Mutating a minibinder against a bacterial methylated-DNA--[protein]-cysteine S-methyltransferase

The starting design is a three-helix minibinder of 64 residues that lays its first and third helices against the target, a bacterial methylated-DNA--[protein]-cysteine S-methyltransferase.

Target sequence: MQTGDHPLLDQLAGELQAYFNGDLQQFTVPLDTPGTDWQQRVWSELVKIPFGQTTSYGELATRLGNPGGSRAVGLANGRNRVSIVIPCHRVIASDGTLHGYGGGIERKRWLLDHEQTHSSSGLFAGA

Starting design: MPTKEFMKLLQELFEDVKEARKKGIPAREVLKKMERKVEEKKGDENYPILEEILEQFRFIHENN

Co-folded model of the target and the binder:
């Protein structure tokens, strides 16, 4: 029996429960997400996107020093196996379309709607 | 916006994690039970997000 596994799973469960209740906007569960240097750089930038906000693939590529690399961002975004904790759903096309979410557009729309509903700016802006 | 049904499903799923901590059940067995519960919801409108949640538990367990 490996007791160390319980604390991380218990923390994840508690934080996900709070996230879906609208009571948590930033995860603290430790992340060890193996991947290429590029993937890890993309994922690191994803965690900086605030709850209830979005950015575009192109804007993210520019921040990463790779202007024109929108497709490469999208590919790394789709390889994220910890999607809610690393918020890959917060990256959308510049025209507002949700294309490119690895888990399906329905899940991405669901998560974005949830965050908009529980965002303080969304509450007062009629979200 | 999470529905009462979705929040109930989440609570049931996470009870297994809390119970396992109290009982010393190995994390791999907890994950198997979670997998069975999520599989039972195949076809449900919430299945895609439940599967996404389960994958996060699997990945964190495998790599942390």
């Amino acid at each position: 029996m490996q007791t160390g596994d319980h604390p991380l799973l218990d923390q994840l469960a508690g934080e996900l429960q709070a996230y879906f209740n609208g009571d948590l906007q930033q995860f603290t569960v430790p992340l060890d997400t193996p991947g290429t240097d590029w993937q890890q750089r993309v994922w690191s930038e994803l965690v900086k996107i605030p709850f209830g906000q979005t950015t575009s693939y192109g804007e993210l590529a520019t921040r990463l020093g790779n202007p024109g690399g929108s497709r490469a961002v999208g590919l790394a975004n789709g390889r994220n196996r910890v999607s809610i904790v690393i918020p890959c759903h917060r990256v959308i096309a510049s025209d507002g379309t949700l294309h490119g979410y690895g888990g399906g557009i329905e899940r991405k729309r669901w998560l974005l709607d949830h965050e908009q509903t529980h965002s303080s700016s969304g509450l007062f802006a009629g979200a | 916006m999470p529905t009462k049904e979705f929040m109930k499903l989440l609570q049931e799923l996470f009870e297994d994690v809390k119970e396992a901590r109290k009982k010393g059940i190995p994390a791999r067995e907890v994950l198997k039970k979670m997998e069975r519960k999520v599989e039972e919801k195949k076809g449900d409108e919430n299945y895609p997000i439940l599967e996404e949640i389960l994958e996060q538990f699997r990945f964190i367990h495998e790599n942390n």

Binder helix 1 follows the target helix that carries Leu9, Asp10, Ala13, Leu16 and Phe20. Binder helix 3 shares that largely hydrophobic surface and reaches across to the target's Arg81 to Ile84 loop and to its Arg107. The binder's N-terminus rests by target Trp110, His114 and Thr117. All structures and changes in binding described here come from computational prediction, and none was measured at the bench. Each variant is made from, and compared with, the best design so far, called the incumbent.

1. I25Y/P48E is predicted to leave binding about the same. Binder Ile25 has no stable contact with the target, and tyrosine there only grazes target His6. Binder Glu48 keeps the proline's backbone hydrogen bond and packing with target Arg107, but forms no salt bridge despite the opposite charges. The starting design remains the incumbent.

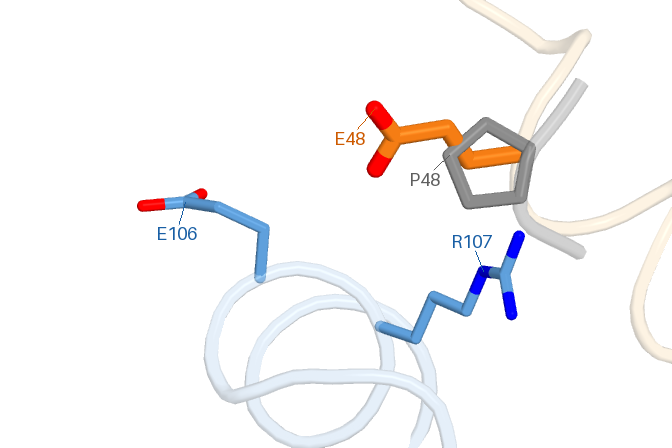
P48E beside target Glu106 and Arg107, with the old side chain in gray, the new one in orange and target residues in blue. Only one of the repeated predictions is pictured each time, with dashes for its possible hydrogen bonds; the description keeps to bonds found in a majority of the models.

2. L10Y is predicted to diminish binding. Leu10, on binder helix 1, rests against target Phe20. Tyrosine keeps that contact, reaches target Leu16 and Gln17, and hydrogen bonds to the backbone of target Ala13, while binder Phe14 loses touch with target Leu16. The larger, more polar ring may crowd a spot that leucine already fits, and the mutation is dropped.

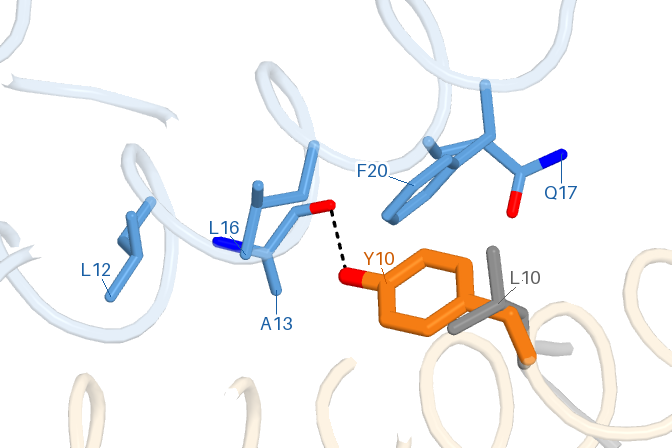
L10Y among target Ala13, Leu16, Gln17 and Phe20.

3. For A27N, the predicted effect is neutral. Ala27, on binder helix 2, only brushes target His6 and Leu9, and the longer asparagine settles against both. Fuller contact at this edge brings no evident benefit, so alanine stays.

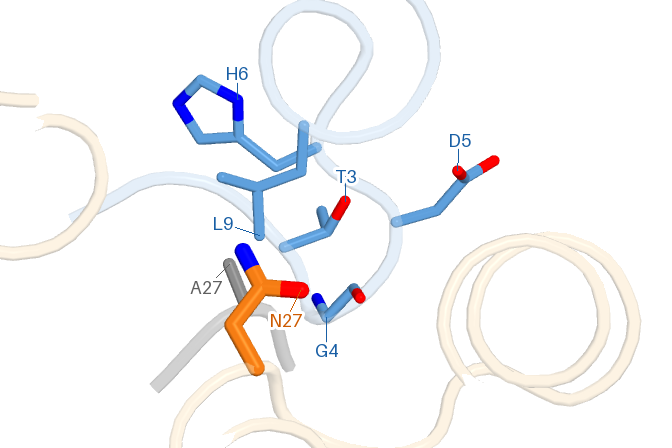
A27N near target Asp5, His6 and Leu9.

4. A27P makes little difference to predicted binding. The proline ring lies against target Asp5, His6 and Leu9, covering more than alanine does. As with asparagine, simply occupying this space seems insufficient, and the incumbent stands.

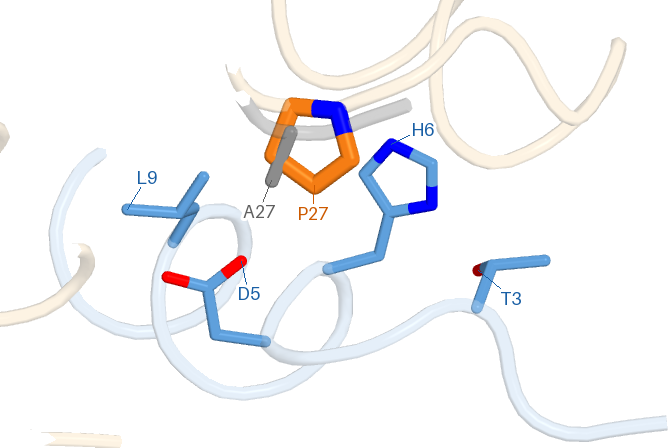
A27P with target Thr3, Asp5, His6 and Leu9.

5. With N64Y, predicted binding holds level. The binder's C-terminal asparagine touches target Leu8, and tyrosine adds contact with target Leu31 and a hydrogen bond to the backbone of target Asp32. Elsewhere, binder Asn46 gains a hydrogen bond to target Trp110, and binder Glu55 loses its salt bridge with target Arg81. The gains and the loss may cancel, and the mutation is not kept.

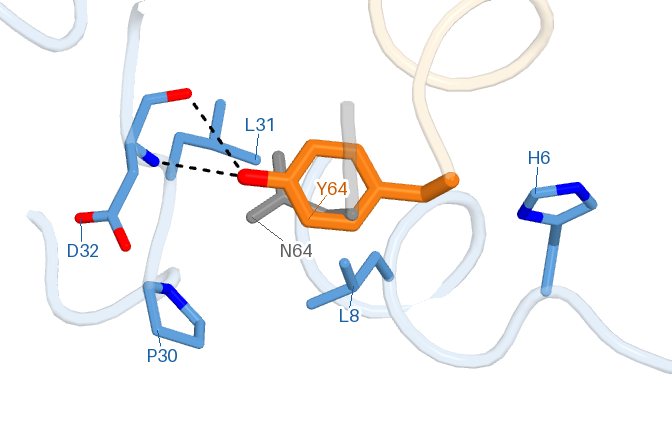
N64Y alongside target Leu8, Leu31 and Asp32.

6. K18R has no appreciable predicted effect. From binder helix 1, lysine and arginine alike only skim target Asp10, so exchanging one positive side chain for another creates no salt bridge. Hydrogen bonds appear elsewhere, to target Asp5 and His6, without shifting the outcome. Lysine is retained.

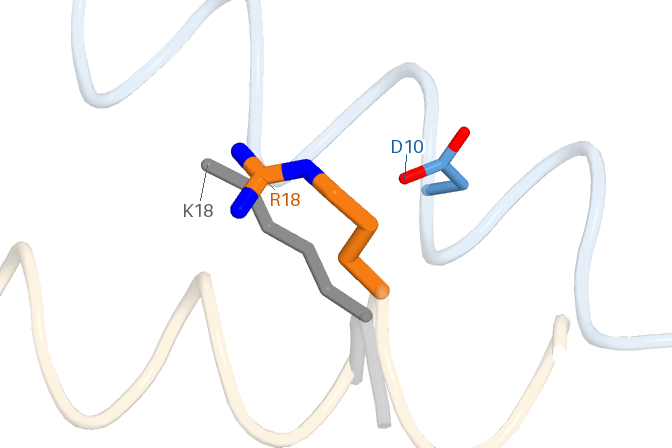
K18R opposite target Asp10.

7. P48F is predicted to boost binding. On binder helix 3, the proline contacts target Arg107, whereas phenylalanine spans target Glu106 and Arg107. Long charged side chains have nonpolar stems, and an aromatic ring plausibly covers these better than proline or the glutamate tried earlier. Binder Asn46 and His61 also gain hydrogen bonds to target Trp110 and Asp5, respectively, while binder Glu52 loses packing against target Ser83 and Tyr101. This variant becomes the incumbent.

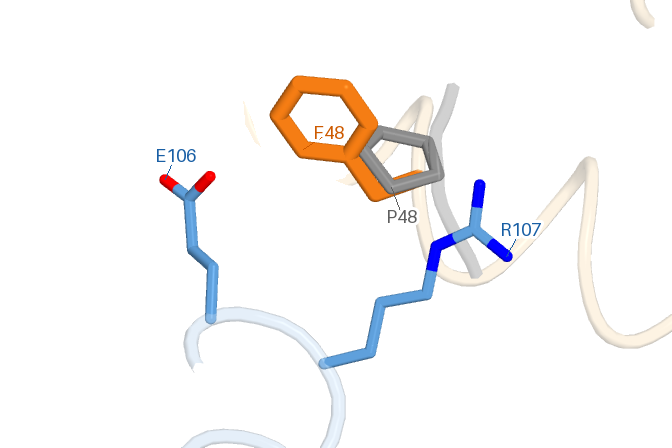
P48F next to target Glu106 and Arg107.

8. For F6L/P26Q, the predicted effect is negative. Phe6, on binder helix 1, touches the rings of both target Phe20 and Trp110, but leucine reaches only Trp110. The hydrogen bond from binder Asn46 to that tryptophan also disappears. Binder loop position 26 hardly meets target His6 before or after. Lost aromatic packing is the likelier cause, although removing a proline could loosen the loop, and the pair does not separate these effects. Both mutations are discarded.

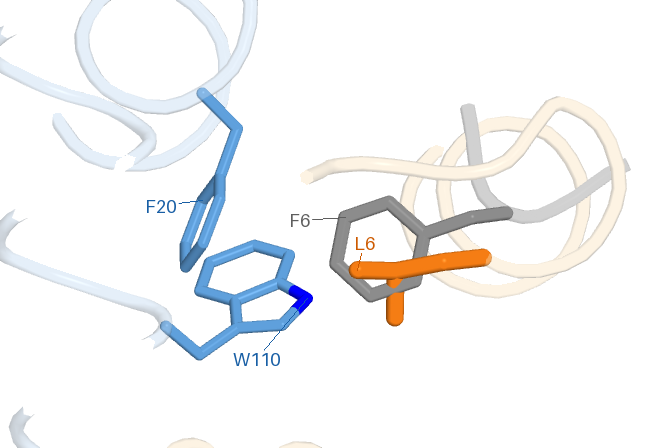
F6L with target Phe20 and Trp110.

9. F14R has a positive predicted effect. Phe14, on binder helix 1, lies over target Ala13, Leu16 and Gln17. Arginine runs along target Ala13 and Gly14 and forms a salt bridge with target Asp10, while binder Gln11 gains a hydrogen bond to target Gln17. This flank of the target helix is partly polar, so it may suit a side chain with a nonpolar stem and a charged tip. F14R joins P48F in the incumbent.

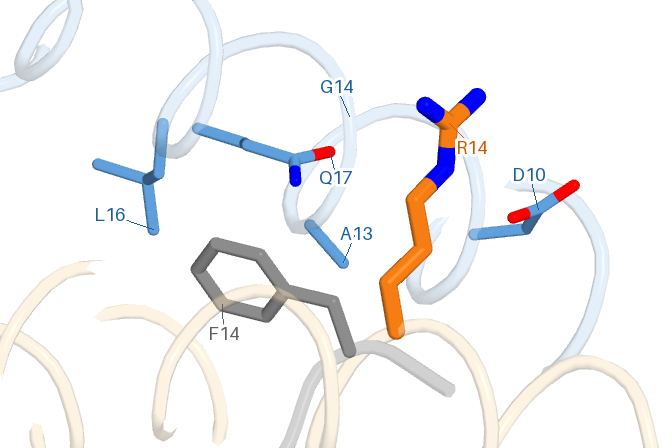
F14R along target Asp10, Ala13, Gly14, Leu16 and Gln17.

10. F57M is predicted to diminish binding sharply. Phe57, on binder helix 3, sits in the hydrophobic patch formed by target Leu9, Leu12, Ala13 and Leu16. Methionine no longer reaches Leu16, though binder Ile53 picks up that contact. Binder Leu10 also parts from target Phe20, and binder Arg21 loses its salt bridge with target Asp10. The broad, rigid ring probably helps seat both binder helices in a way a flexible chain cannot. Phenylalanine stays.

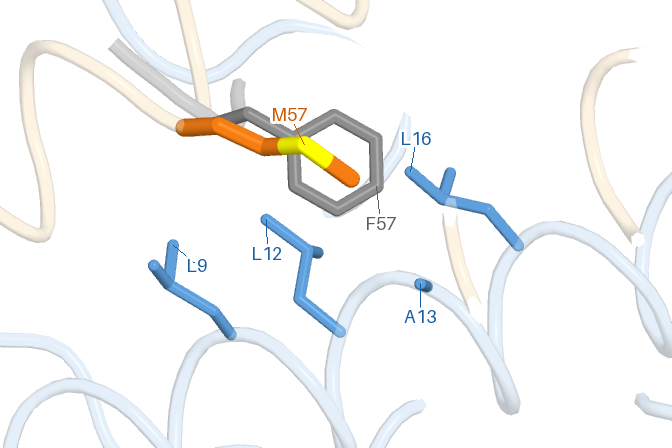
F57M amid target Leu9, Leu12, Ala13 and Leu16.

11. N64Q leaves predicted binding essentially unchanged. Glutamine gives up the asparagine's contact with target Leu8 and finds no lasting replacement. Together with N64Y, this suggests that the binder's last residue matters little. The salt bridge between binder Arg14 and target Asp10 also goes, so that bridge may not be the whole reason for the F14R result. The incumbent is kept.

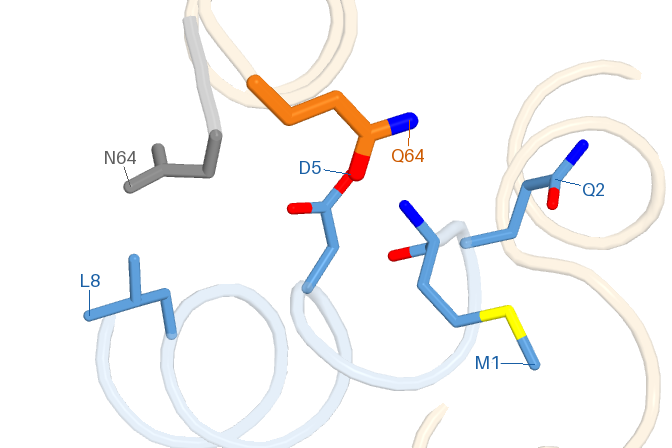
N64Q near target Gln2, Asp5 and Leu8.

12. The predicted effect of M1L is negligible. Either side chain at the binder's N-terminus leans on target Thr117, as might be expected of hydrophobic residues of similar size. Methionine remains.

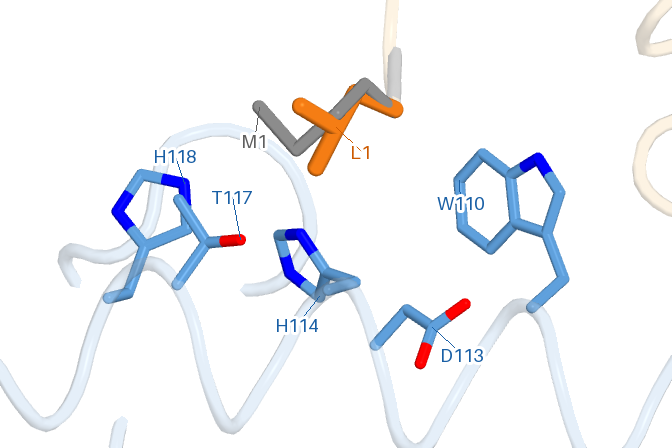
M1L by target Trp110, His114 and Thr117.

13. A27S/E52L is predicted to boost binding. Binder Ala27 touches target Asp5 in the incumbent, and serine makes hydrogen bonds to target Asp5, His6 and the backbone of Gln2. On binder helix 3, Leu52 gives up the glutamate's hydrogen bonds to target Ser83 and Tyr101 but stays against target Ile84 and Arg107. Nearby, binder Gln56 gains hydrogen bonds to the backbone of target Ser83 and Ile84, and binder Glu55 switches its salt bridge from target Arg81 to Arg107. Serine may supply polar anchoring that asparagine and proline did not, and leucine may avoid the cost of partly burying a charge. Neither is tested alone, so the credit belongs to the pair, and both are carried forward.

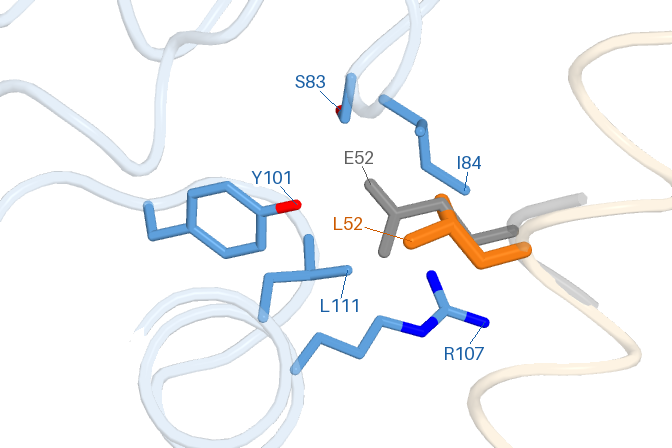
E52L among target Ser83, Ile84, Tyr101 and Arg107.

14. With I49Q, the predicted effect is negative. Ile49, on binder helix 3, nestles against target Phe20, Arg107 and Trp110, and glutamine holds on to Trp110 alone. Binder Leu10 also shifts from target Phe20 toward Leu16 and Gln17. A polar amide appears to be a poor substitute for a branched hydrocarbon in this aromatic corner, and the variant is set aside.

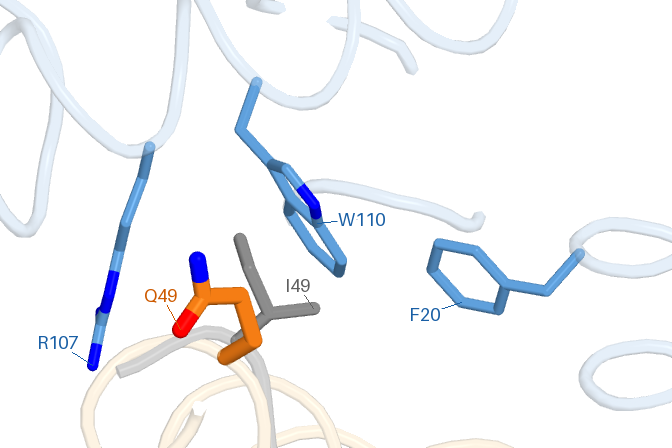
I49Q with target Phe20, Arg107 and Trp110.

15. Q56E is predicted to neither boost nor diminish binding. Glutamate, on binder helix 3, preserves the glutamine's packing against target Val82 and Ile84 and its hydrogen bonds to the backbone of target Ser83 and Ile84, and extends the bonding to target Val85. The cost of taking a carboxylate out of water may offset that addition. Glutamine stays.

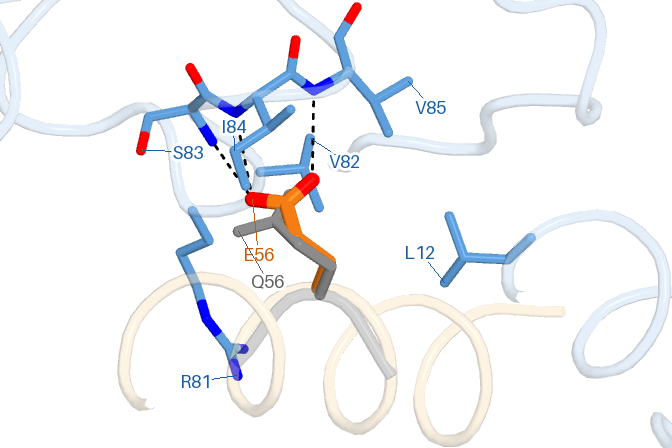
Q56E beside target Val82, Ser83, Ile84 and Val85.

16. P2R/K18Q keeps predicted binding about where it is. Binder Pro2 contacts target Phe20, Trp110 and His114, whereas arginine only grazes His114. Binder Gln18 replaces the lysine's packing against target Asp10 with a hydrogen bond, and binder Arg14 regains its salbridge to the same aspartate. The mutations may offset each other or may each matter little. Neither is adopted.

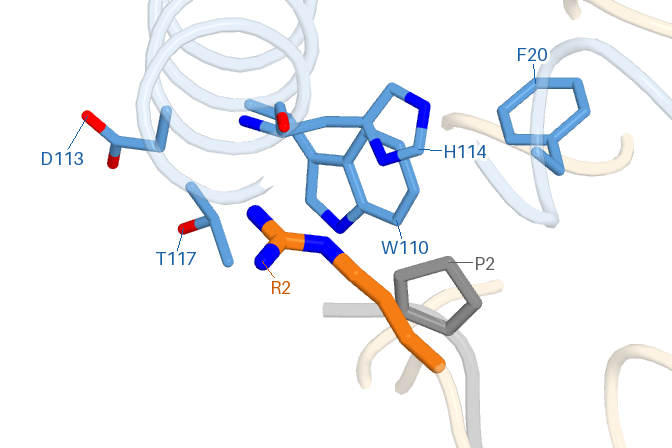
P2R near target Phe20, Trp110 and His114.

17. I49W/F59W is predicted to diminish binding. Both tryptophans, on binder helix 3, keep their predecessors' contacts. Binder Trp49 adds target Leu111, and binder Trp59, still against target Thr33, Arg81 and Val82, adds target Pro34 and a hydrogen bond to the backbone of target Asp32. However, binder Met1, Pro2 and Met7 lose their contacts with target Thr117, His114 and Asn21, respectively. The extra bulk may push the binder's N-terminal region away, though neither mutation can be blamed alone. The incumbent is retained.

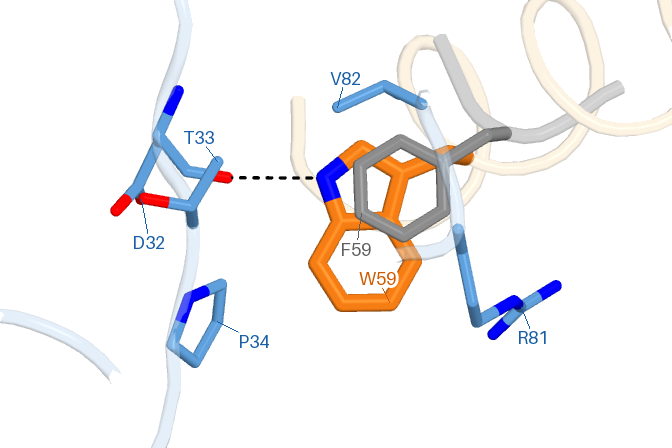
F59W with target Asp32, Thr33, Pro34, Arg81 and Val82.

The best design overall is the one from variant 13, which carries F14R/A27S/P48F/E52L. It is predicted to bind far better than the starting design, and its interface is modelled with confidence.

Final design: MPTKEFMKLLQELREDVKEARKKGIPSREVLKKMERKVEEKKGDENYFILELILEQFRFIHENN

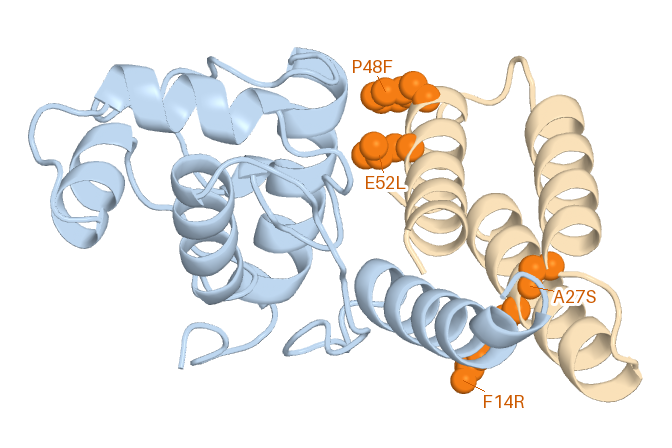
The whole final complex, with the target in pale blue, the binder in pale orange and the side chains that differ from the start as orange spheres.

Against this target, the predictions favor a closely fitted hydrophobic center. The clearest requirement is the ring of binder Phe57 over target Leu12, Ala13 and Leu16. Around target Phe20, they favor medium-sized aliphatic residues at binder positions 10 and 49 and, on the evidence of a paired change, phenylalanine at position 6. An aromatic ring at binder position 48 suits target Glu106 and Arg107. Along the target's Arg81 to Ile84 loop, binder position 56 accepts glutamine or glutamate for hydrogen bonding to the backbone, with binder Phe59 lying alongside.

Toward the rim, the predictions favor arginine at binder position 14, which in the final model hydrogen bonds to target Gln17. They also favor the combination of binder Ser27, bonding to the target's N-terminal segment, with binder Leu52 against target Ile84 and Arg107. The substitutions tried at binder positions 1, 18 and 64 make little predicted difference. The changes to avoid are trading the central aromatic rings for slimmer side chains, placing polar groups beside target Phe20, and adding bulk merely to gain contacts, since L10Y and I49W/F59W both reach new target residues and still diminish predicted binding.